Engineer: Which surface does this 86-residue minibinder cover on its target, a PAAR repeat-containing protein from Burkholderiales?

Target: MDVDGRGQPLSRRIITVGDETDHGGVVLTGSAHHKIGGKGMARLGDKVSCPLFYPDKRPHGINEIVTASGPRMGGIRTALDGDRAACGCKLIGTASVRVGW

Starting binder: QPPKLNRFTITVRAKGRRYSLIIDAAEQTWKLLRGKKLLKAGKFSAPWRVPKLGFDIEMAFDPKKNTVSAKLEVNGKAILQVAVPA

In silico complex, binder last:
């Protein structure tokens, strides 16, 4: 039977500094002013480190969040679970924090 | 519908139960729930509608005290601090 989600898609979690990526990377920067538990909310352009390499052996390295589906905080859109860094990794939101709908 | 700037729901798990803090900054209210059960609620006075809004919202389980706590700081001022037994 269906998993009980009332048939509705799950809401997406916000991303904060210290959240991981599906490449084993980590979110490095976030807002200095908008925090969850002392950790800044990550936004478009914030930095991510990634331990993987492209097929041509260049490192993914430190790159940035390039999709941000959440509301603006301080004029900049916030990242949600599943948003992506330039290297193509997906951000993984572990805090169950939702901004309002 | 796009997400709203001024309403937050934060959830933590403690001892197999889901605790939620709902902050509605437009109404300046907060609610703390265990599952669907309202445990505490209240109002707060904060300068939420200011040009340079800053905030820190925290919800945590303290296994030493066996408590779930919630805190709200706005522009450096502590606005809300509550705790319940887990």
């Amino acid at each position: 039977m269906d998993v009980d989600g009332r048939g509705q898609p799950l809401s997406r979690r916000i991303i904060t500094v210290g959240d991981e990526t599906d490449h084993g990377g980590v979110v490095l920067t976030g807002s200095a002013h908008h925090k969850i538990g002392g950790k800044g909310m990550a936004r478009l352009g914030d930095k991510v480190s990634c331990p993987l390499f492209y097929p041509d052996k260049r490192p993914h390295g430190i790159n940035e969040i390039v999709t941000a589906s959440g509301p603006r905080m301080g004029g900049i859109r916030t990242a949600l679970d599943g948003d992506r860094a330039a290297c193509g990794c997906k951000l993984i939101g572990t805090a169950s924090v939702r901004v309002g709908w | 519908q796009p997400p709203k700037l001024n309403r937050f729901t934060i959830t933590v798990r403690a001892k197999g139960r889901r605790y939620s803090l709902i902050i509605d900054a437009a109404e300046q209210t907060w609610k703390l729930l265990r599952g669907k059960k309202l445990l505490k609620a209240g109002k707060f006075s904060a300068p939420w509608r200011v040009p340079k809004l800053g905030f820190d919202i925290e919800m945590a389980f303290d296994p030493k005290k066996n408590t779930v706590s919630a805190k709200l700081e706005v522009n450096g001022k502590a606005i809300l601090q509550v705790a319940v037994p887990a």

Analyst: It covers two strand edges and a patch around target Met73. Binder strand 1 pairs with target Ser96 to Gly100, and strand 5 with target His33 to Gly37. All structures and binding outcomes here are computed, not measured.

Engineer: Does the binder variant p.Pro2Asn + p.Lys4Arg bind more poorly than the start?

Analyst: No, predicted binding is comparable, so the start remains the current lead. Binder Pro2 only grazes target Trp101, and Asn2 finds no stable contact. Position 4 stays peripheral as either lysine or arginine.

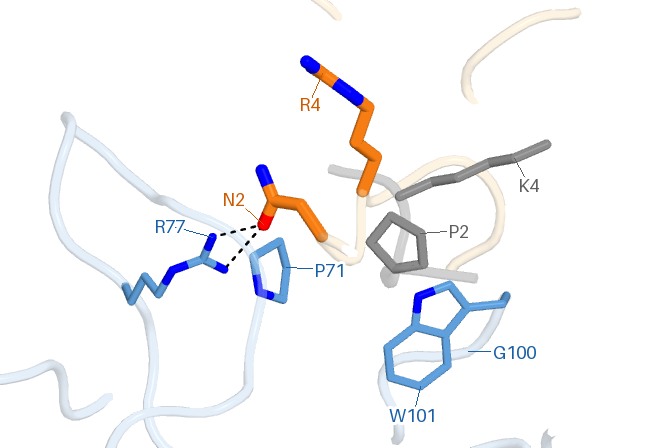
p.Pro2Asn + p.Lys4Arg, old side chains gray and new ones orange, with target Pro71, Gly100 and Trp101 in blue. Only one of the repeated predictions is pictured each time, with dashes for its possible hydrogen bonds; only those that persist from model to model count as bonds in the text.

Engineer: Does p.Lys4Arg + p.Pro51Asp reduce affinity?

Analyst: No, it raises predicted affinity and becomes the current lead. Binder Pro51 has no lasting contact, whereas Asp51 rests against target Arg72 and hydrogen-bonds to the backbone of Gly74 and Gly75. Arg4 only brushes target Trp101, so I suspect the aspartate, which gives its loop a backbone NH and a negative charge near an arginine, though this step doesn't isolate it.

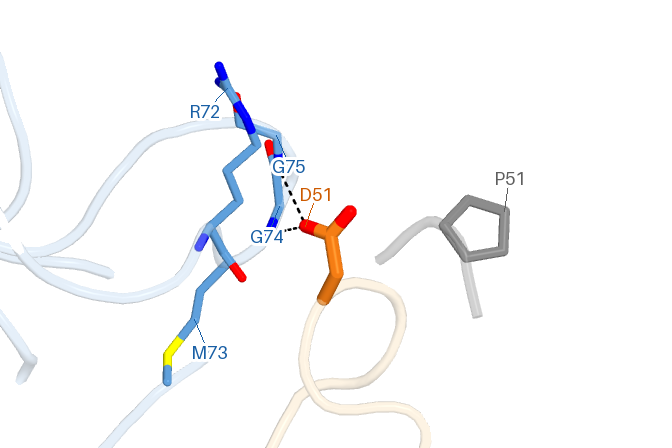
p.Pro51Asp with target Arg72 to Gly75, the old binder overlaid on the new pose.

Engineer: Is p.Gly54Asp + p.Asp56Lys predicted to improve on the current lead?

Analyst: No, it is a long way backward. Binder Gly54 skims target His33 and His34, while Asp56 lies against target Lys35 and hydrogen-bonds to Gly37 and Gly38. The variant cannot be placed reliably, so crowding at 54 and repulsion between lysines are only possibilities.

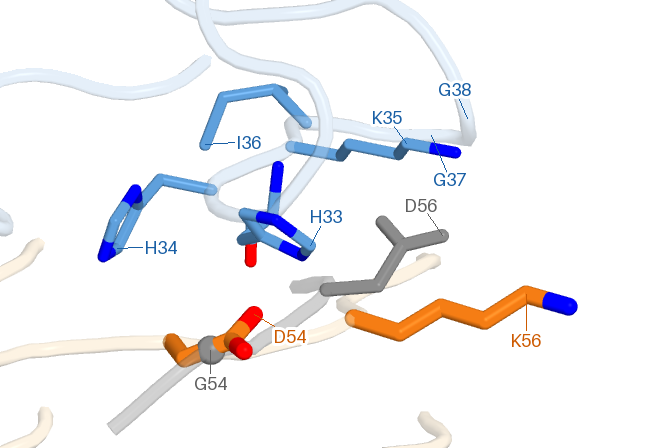
p.Gly54Asp + p.Asp56Lys overlaid on the earlier pose, with target His33 to Gly38.

Engineer: Does p.Leu53Asp strengthen binding?

Analyst: Yes, predicted binding strengthens greatly, and this becomes the current lead. Either loop residue makes the same backbone hydrogen bond to target His34, so the contacts don't explain the gain.

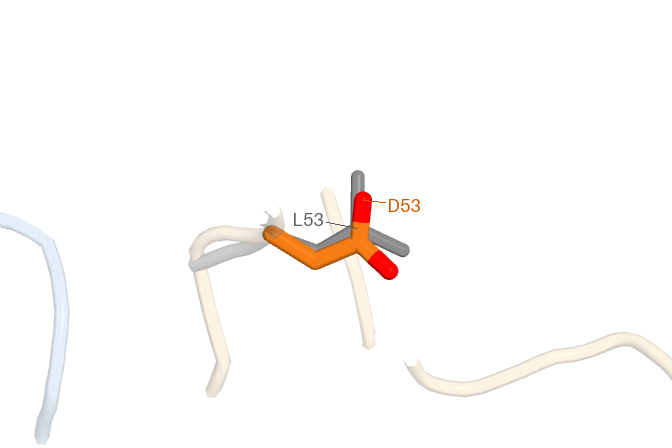
p.Leu53Asp, with no target residue close enough to draw.

Engineer: What is the expected effect of p.Gly54Leu + p.Phe55Glu?

Analyst: Binding is expected to fall sharply, and no dependable pose emerges. Binder Phe55, in strand 5, nestles against target His34, Met41 and Met73. A carboxylate probably suits that largely nonpolar patch badly, but losing the binder's small, flexible Gly54 could also matter.

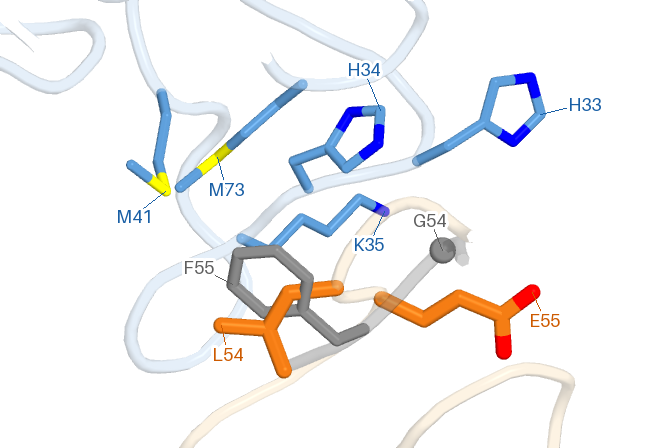
p.Gly54Leu + p.Phe55Glu overlaid on the earlier pose, with target His34, Met41 and Met73.

Engineer: Does p.Ile10Met represent an improvement?

Analyst: No, modelled binding is neither better nor worse. In binder strand 1, methionine keeps isoleucine's contact with target Val97 and also reaches Ser96, to no evident benefit.

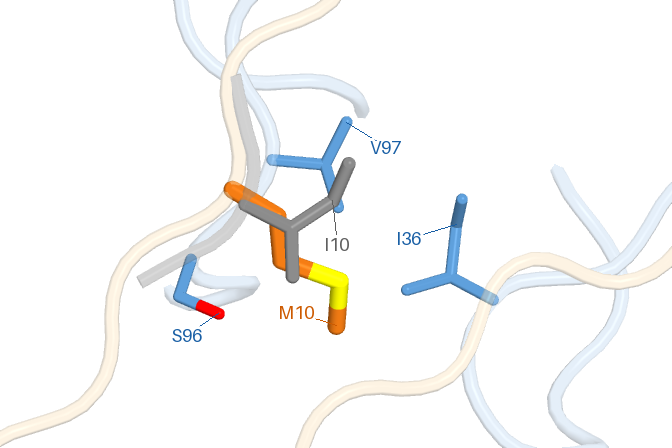
p.Ile10Met with target Ile36, Ser96 and Val97.

Engineer: Does p.Ile10Val + p.Asp51Ser bind more poorly than the current lead?

Analyst: Yes, it is predicted to. Binder Val10 still touches target Val97. Ser51 keeps the backbone pairing with target Gly74 but loses the Arg72 contact and aspartate's additional bonds to Gly74 and Gly75, which seems the likelier cause.

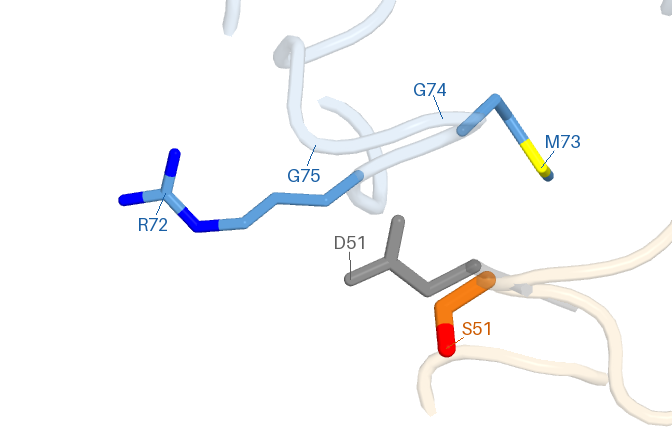
p.Asp51Ser with target Arg72 to Gly75.

Engineer: Does p.Lys65Thr reduce affinity?

Analyst: No, it leaves predicted affinity about as it is. Neither residue in this binder loop stays in contact with the target.

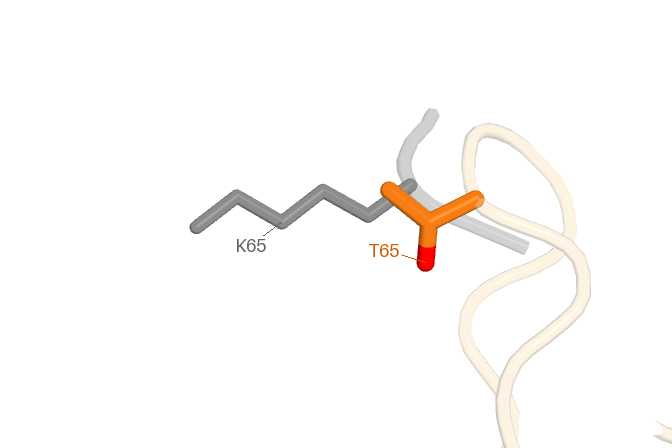
p.Lys65Thr, with no target residue near enough to show.

Engineer: Is p.Arg7Ile + p.Asp51Phe predicted to be an improvement?

Analyst: No, a large setback. Binder Ile7 preserves the strand pairing with target Gly100 but lacks arginine's contact with Trp101. Phe51 leans on target Pro71 in place of Arg72, Gly74 and Gly75. Nonpolar contact seems a poor substitute for those hydrogen bonds, though both mutations may contribute.

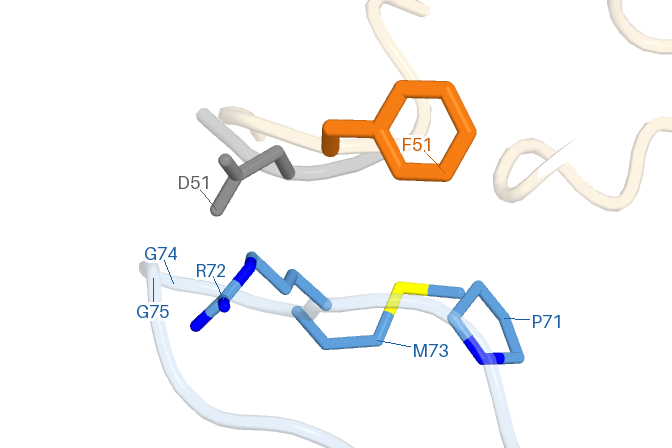
p.Asp51Phe with target Pro71 to Gly75.

Engineer: Does p.Leu5Asn strengthen binding?

Analyst: No, computed binding stays about the same. Binder Leu5, in a loop, touches target Gly70, Pro71, Gly100 and Trp101, and asparagine retains only Pro71. Binder Asn6 loses a backbone bond while Phe8 picks up target Val97. The leucine appears dispensable.

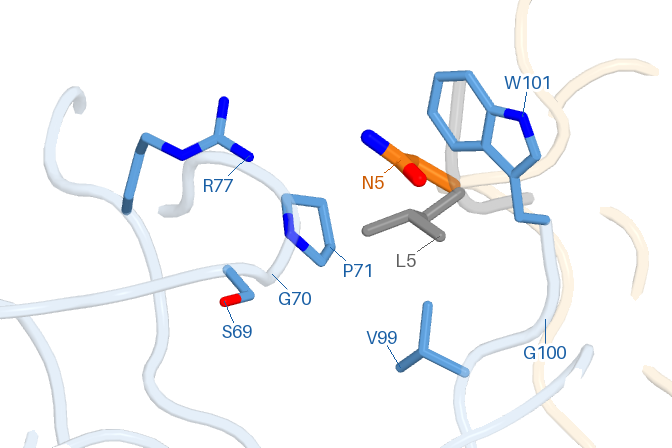
p.Leu5Asn with target Gly70, Pro71, Gly100 and Trp101.

Engineer: What effect is expected from p.Arg7Trp + p.Asp56Ser?

Analyst: It is expected to diminish binding. Binder Trp7 still pairs with target Gly100 but gives up Trp101. Ser56 hardly reaches target Lys35 and loses the bonds to Gly37 and Gly38. Removing an acid beside that lysine plausibly hurts, but the two mutations aren't separated.

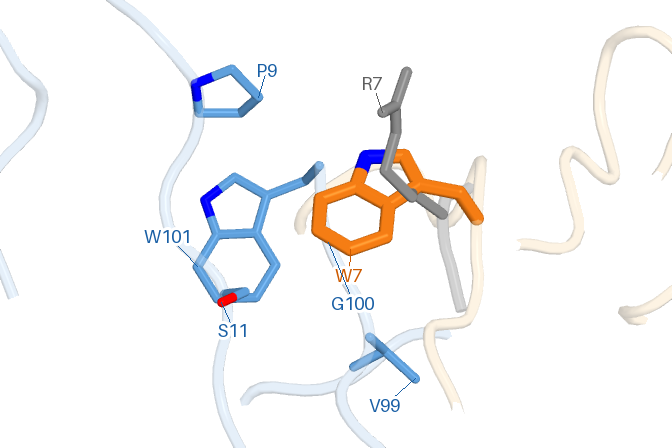
p.Arg7Trp with target Val99, Gly100 and Trp101.

Engineer: Does p.Leu5Asp + p.Pro47Ala improve binding?

Analyst: No, the prediction is neither better nor worse. Binder Asp5 sheds leucine's contacts and merely grazes target Val99, while loop position 47 has no stable target contact either way.

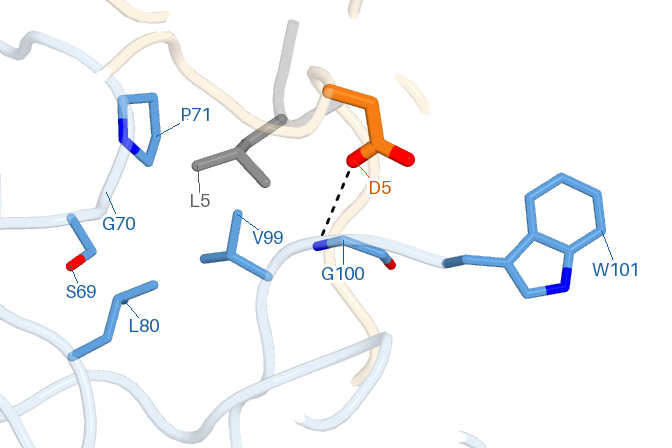
p.Leu5Asp with target Gly70, Pro71 and Val99 to Trp101.

Engineer: Is p.Asp51Trp + p.Phe55His a poorer binder than the current lead?

Analyst: Yes, it is predicted to be far poorer. Binder Trp51 touches target Met41, Pro71, Met73 and Val99 but forfeits aspartate's hydrogen bonds. His55 keeps the strand pairing yet loses target Met73, as do binder Phe8 and Val50. The bulky indole may displace them, or histidine may be too polar.

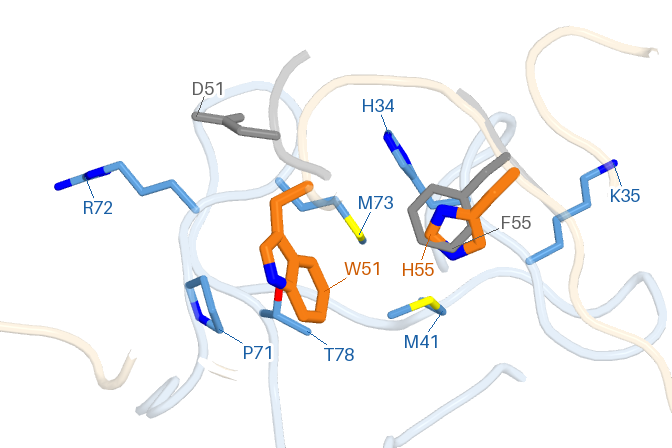
p.Asp51Trp + p.Phe55His with target His34, Met41, Pro71 and Met73.

Engineer: Does p.Asp51Thr reduce affinity?

Analyst: Yes, it reduces predicted affinity. Like serine, binder Thr51 holds only the backbone pairing with target Gly74. This step isolates the position, and suggests that a hydroxyl cannot replace the carboxylate beside target Arg72, Gly74 and Gly75.

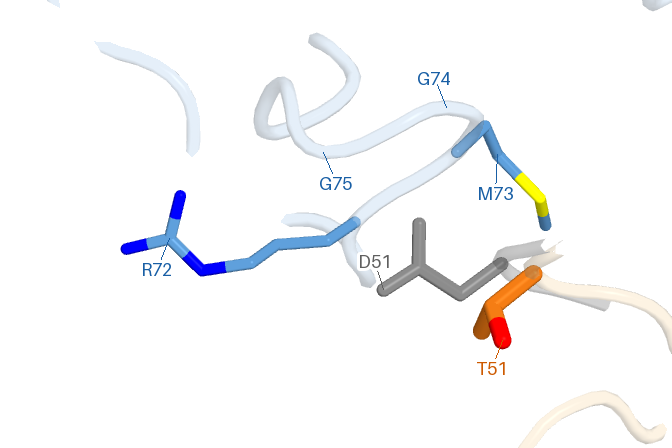
p.Asp51Thr with target Arg72 to Gly75.

Engineer: Is p.Asp53Leu + p.Phe55Trp predicted to improve on the current lead?

Analyst: No, it falls far behind. Both binder positions keep their contacts, although binder Asp51 loses target Arg72. Undoing the favorable mutation at 53 could account for the drop, so tryptophan's own effect is unknown.

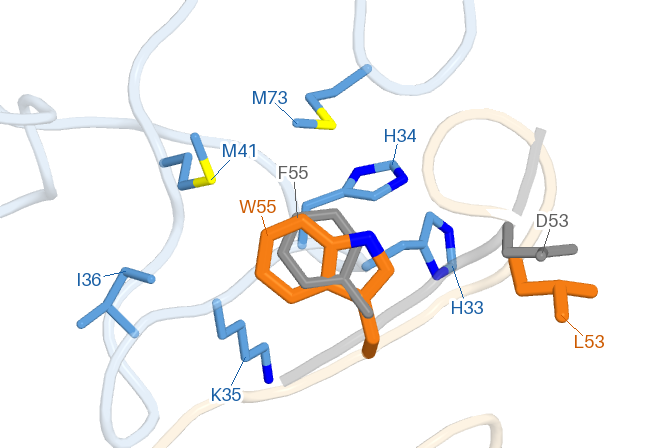
p.Asp53Leu + p.Phe55Trp with target His34, Met41 and Met73.

Engineer: Does p.Leu5Glu + p.Ile10Asp strengthen binding?

Analyst: Yes, modelled binding strengthens, making this the current lead. Binder Glu5 keeps target Pro71 and forms a salt bridge with Arg77, which the shorter Asp5 doesn't make. Binder Asp10 retains target Val97 and hydrogen-bonds to Ser96, while binder Phe8 gains target Pro71 and Val97. These gains apparently outweigh losses that include backbone bonds from binder Asn6 and Thr11, but neither mutation earns sole credit.

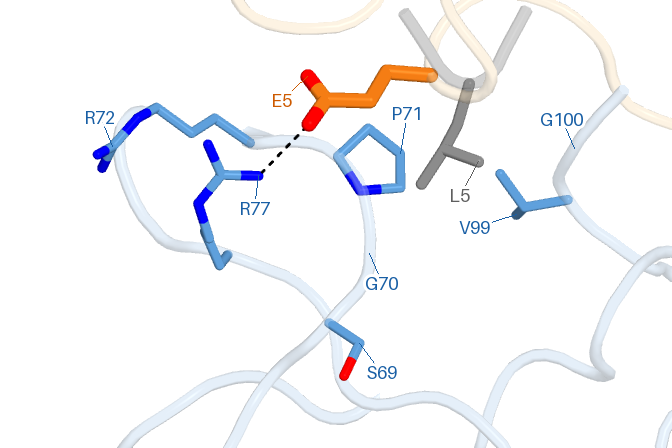
p.Leu5Glu with target Pro71, Arg72 and Arg77.

Engineer: What is the expected effect of p.Thr9Leu?

Analyst: Essentially none is expected. Binder Leu9 keeps the backbone pairing with target Arg98 and adds contact with Trp101, while binder Arg7 loses its pairing with target Gly100.

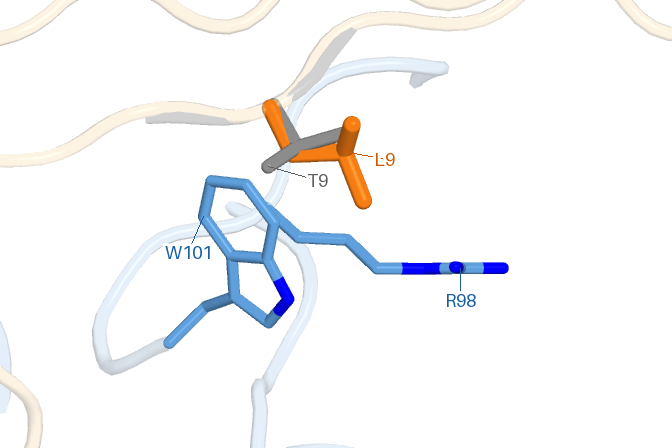
p.Thr9Leu with target Arg98 and Trp101.

Engineer: Does p.Asp51Leu + p.Gly54Ser represent an improvement?

Analyst: No, a large predicted regression. Binder Leu51 retains only the backbone pairing with target Gly74, and Ser54 now presses against target His33. Losing the carboxylate probably hurts, and replacing glycine may add to the cost.

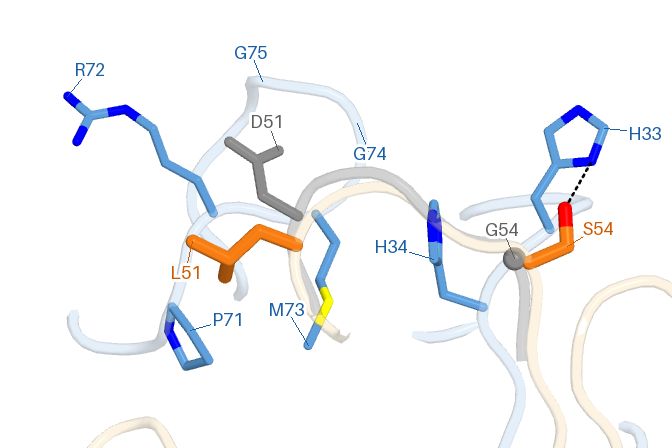
p.Asp51Leu + p.Gly54Ser with target His33, His34 and Pro71 to Gly75.

Engineer: Which design is best overall?

Analyst: The one carrying p.Lys4Arg + p.Leu5Glu + p.Ile10Asp + p.Pro51Asp + p.Leu53Asp. It is predicted to bind far better than the start, with a confidently modelled interface.

Its sequence: QPPRENRFTDTVRAKGRRYSLIIDAAEQTWKLLRGKKLLKAGKFSAPWRVDKDGFDIEMAFDPKKNTVSAKLEVNGKAILQVAVPA

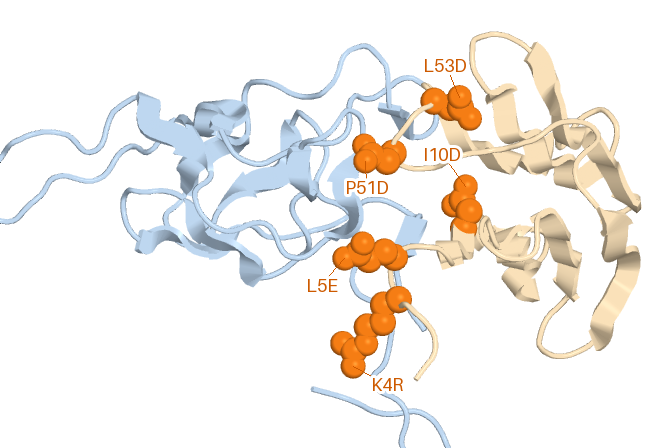
The final complex, target pale blue and binder pale orange, with side chains that differ from the start as orange spheres.

Engineer: What does this target want from a binder?

Analyst: The predictions favor backbone pairing along both target strand edges, through binder Arg7, Thr9, Phe55 and Ile57, with aromatic Phe8 and Phe55 covering the nonpolar patch around target Met73.

Around that core they favor acids on the binder. The clearest cases are Asp51, beside target Arg72, Gly74 and Gly75, and Asp53, whose benefit the contacts leave unexplained. Paired mutations give less direct support for Asp56 beside target Lys35, Glu5 reaching target Arg77, and Asp10 bonding to target Ser96. Extra nonpolar contact at binder positions 9 and 10 brings no predicted gain.

They argue against hydroxyl or hydrophobic side chains at binder position 51 and leucine at 53. Keeping Gly54, Phe55 and Asp56 is also prudent: every variant replacing one is predicted to bind worse, although each carries a second mutation.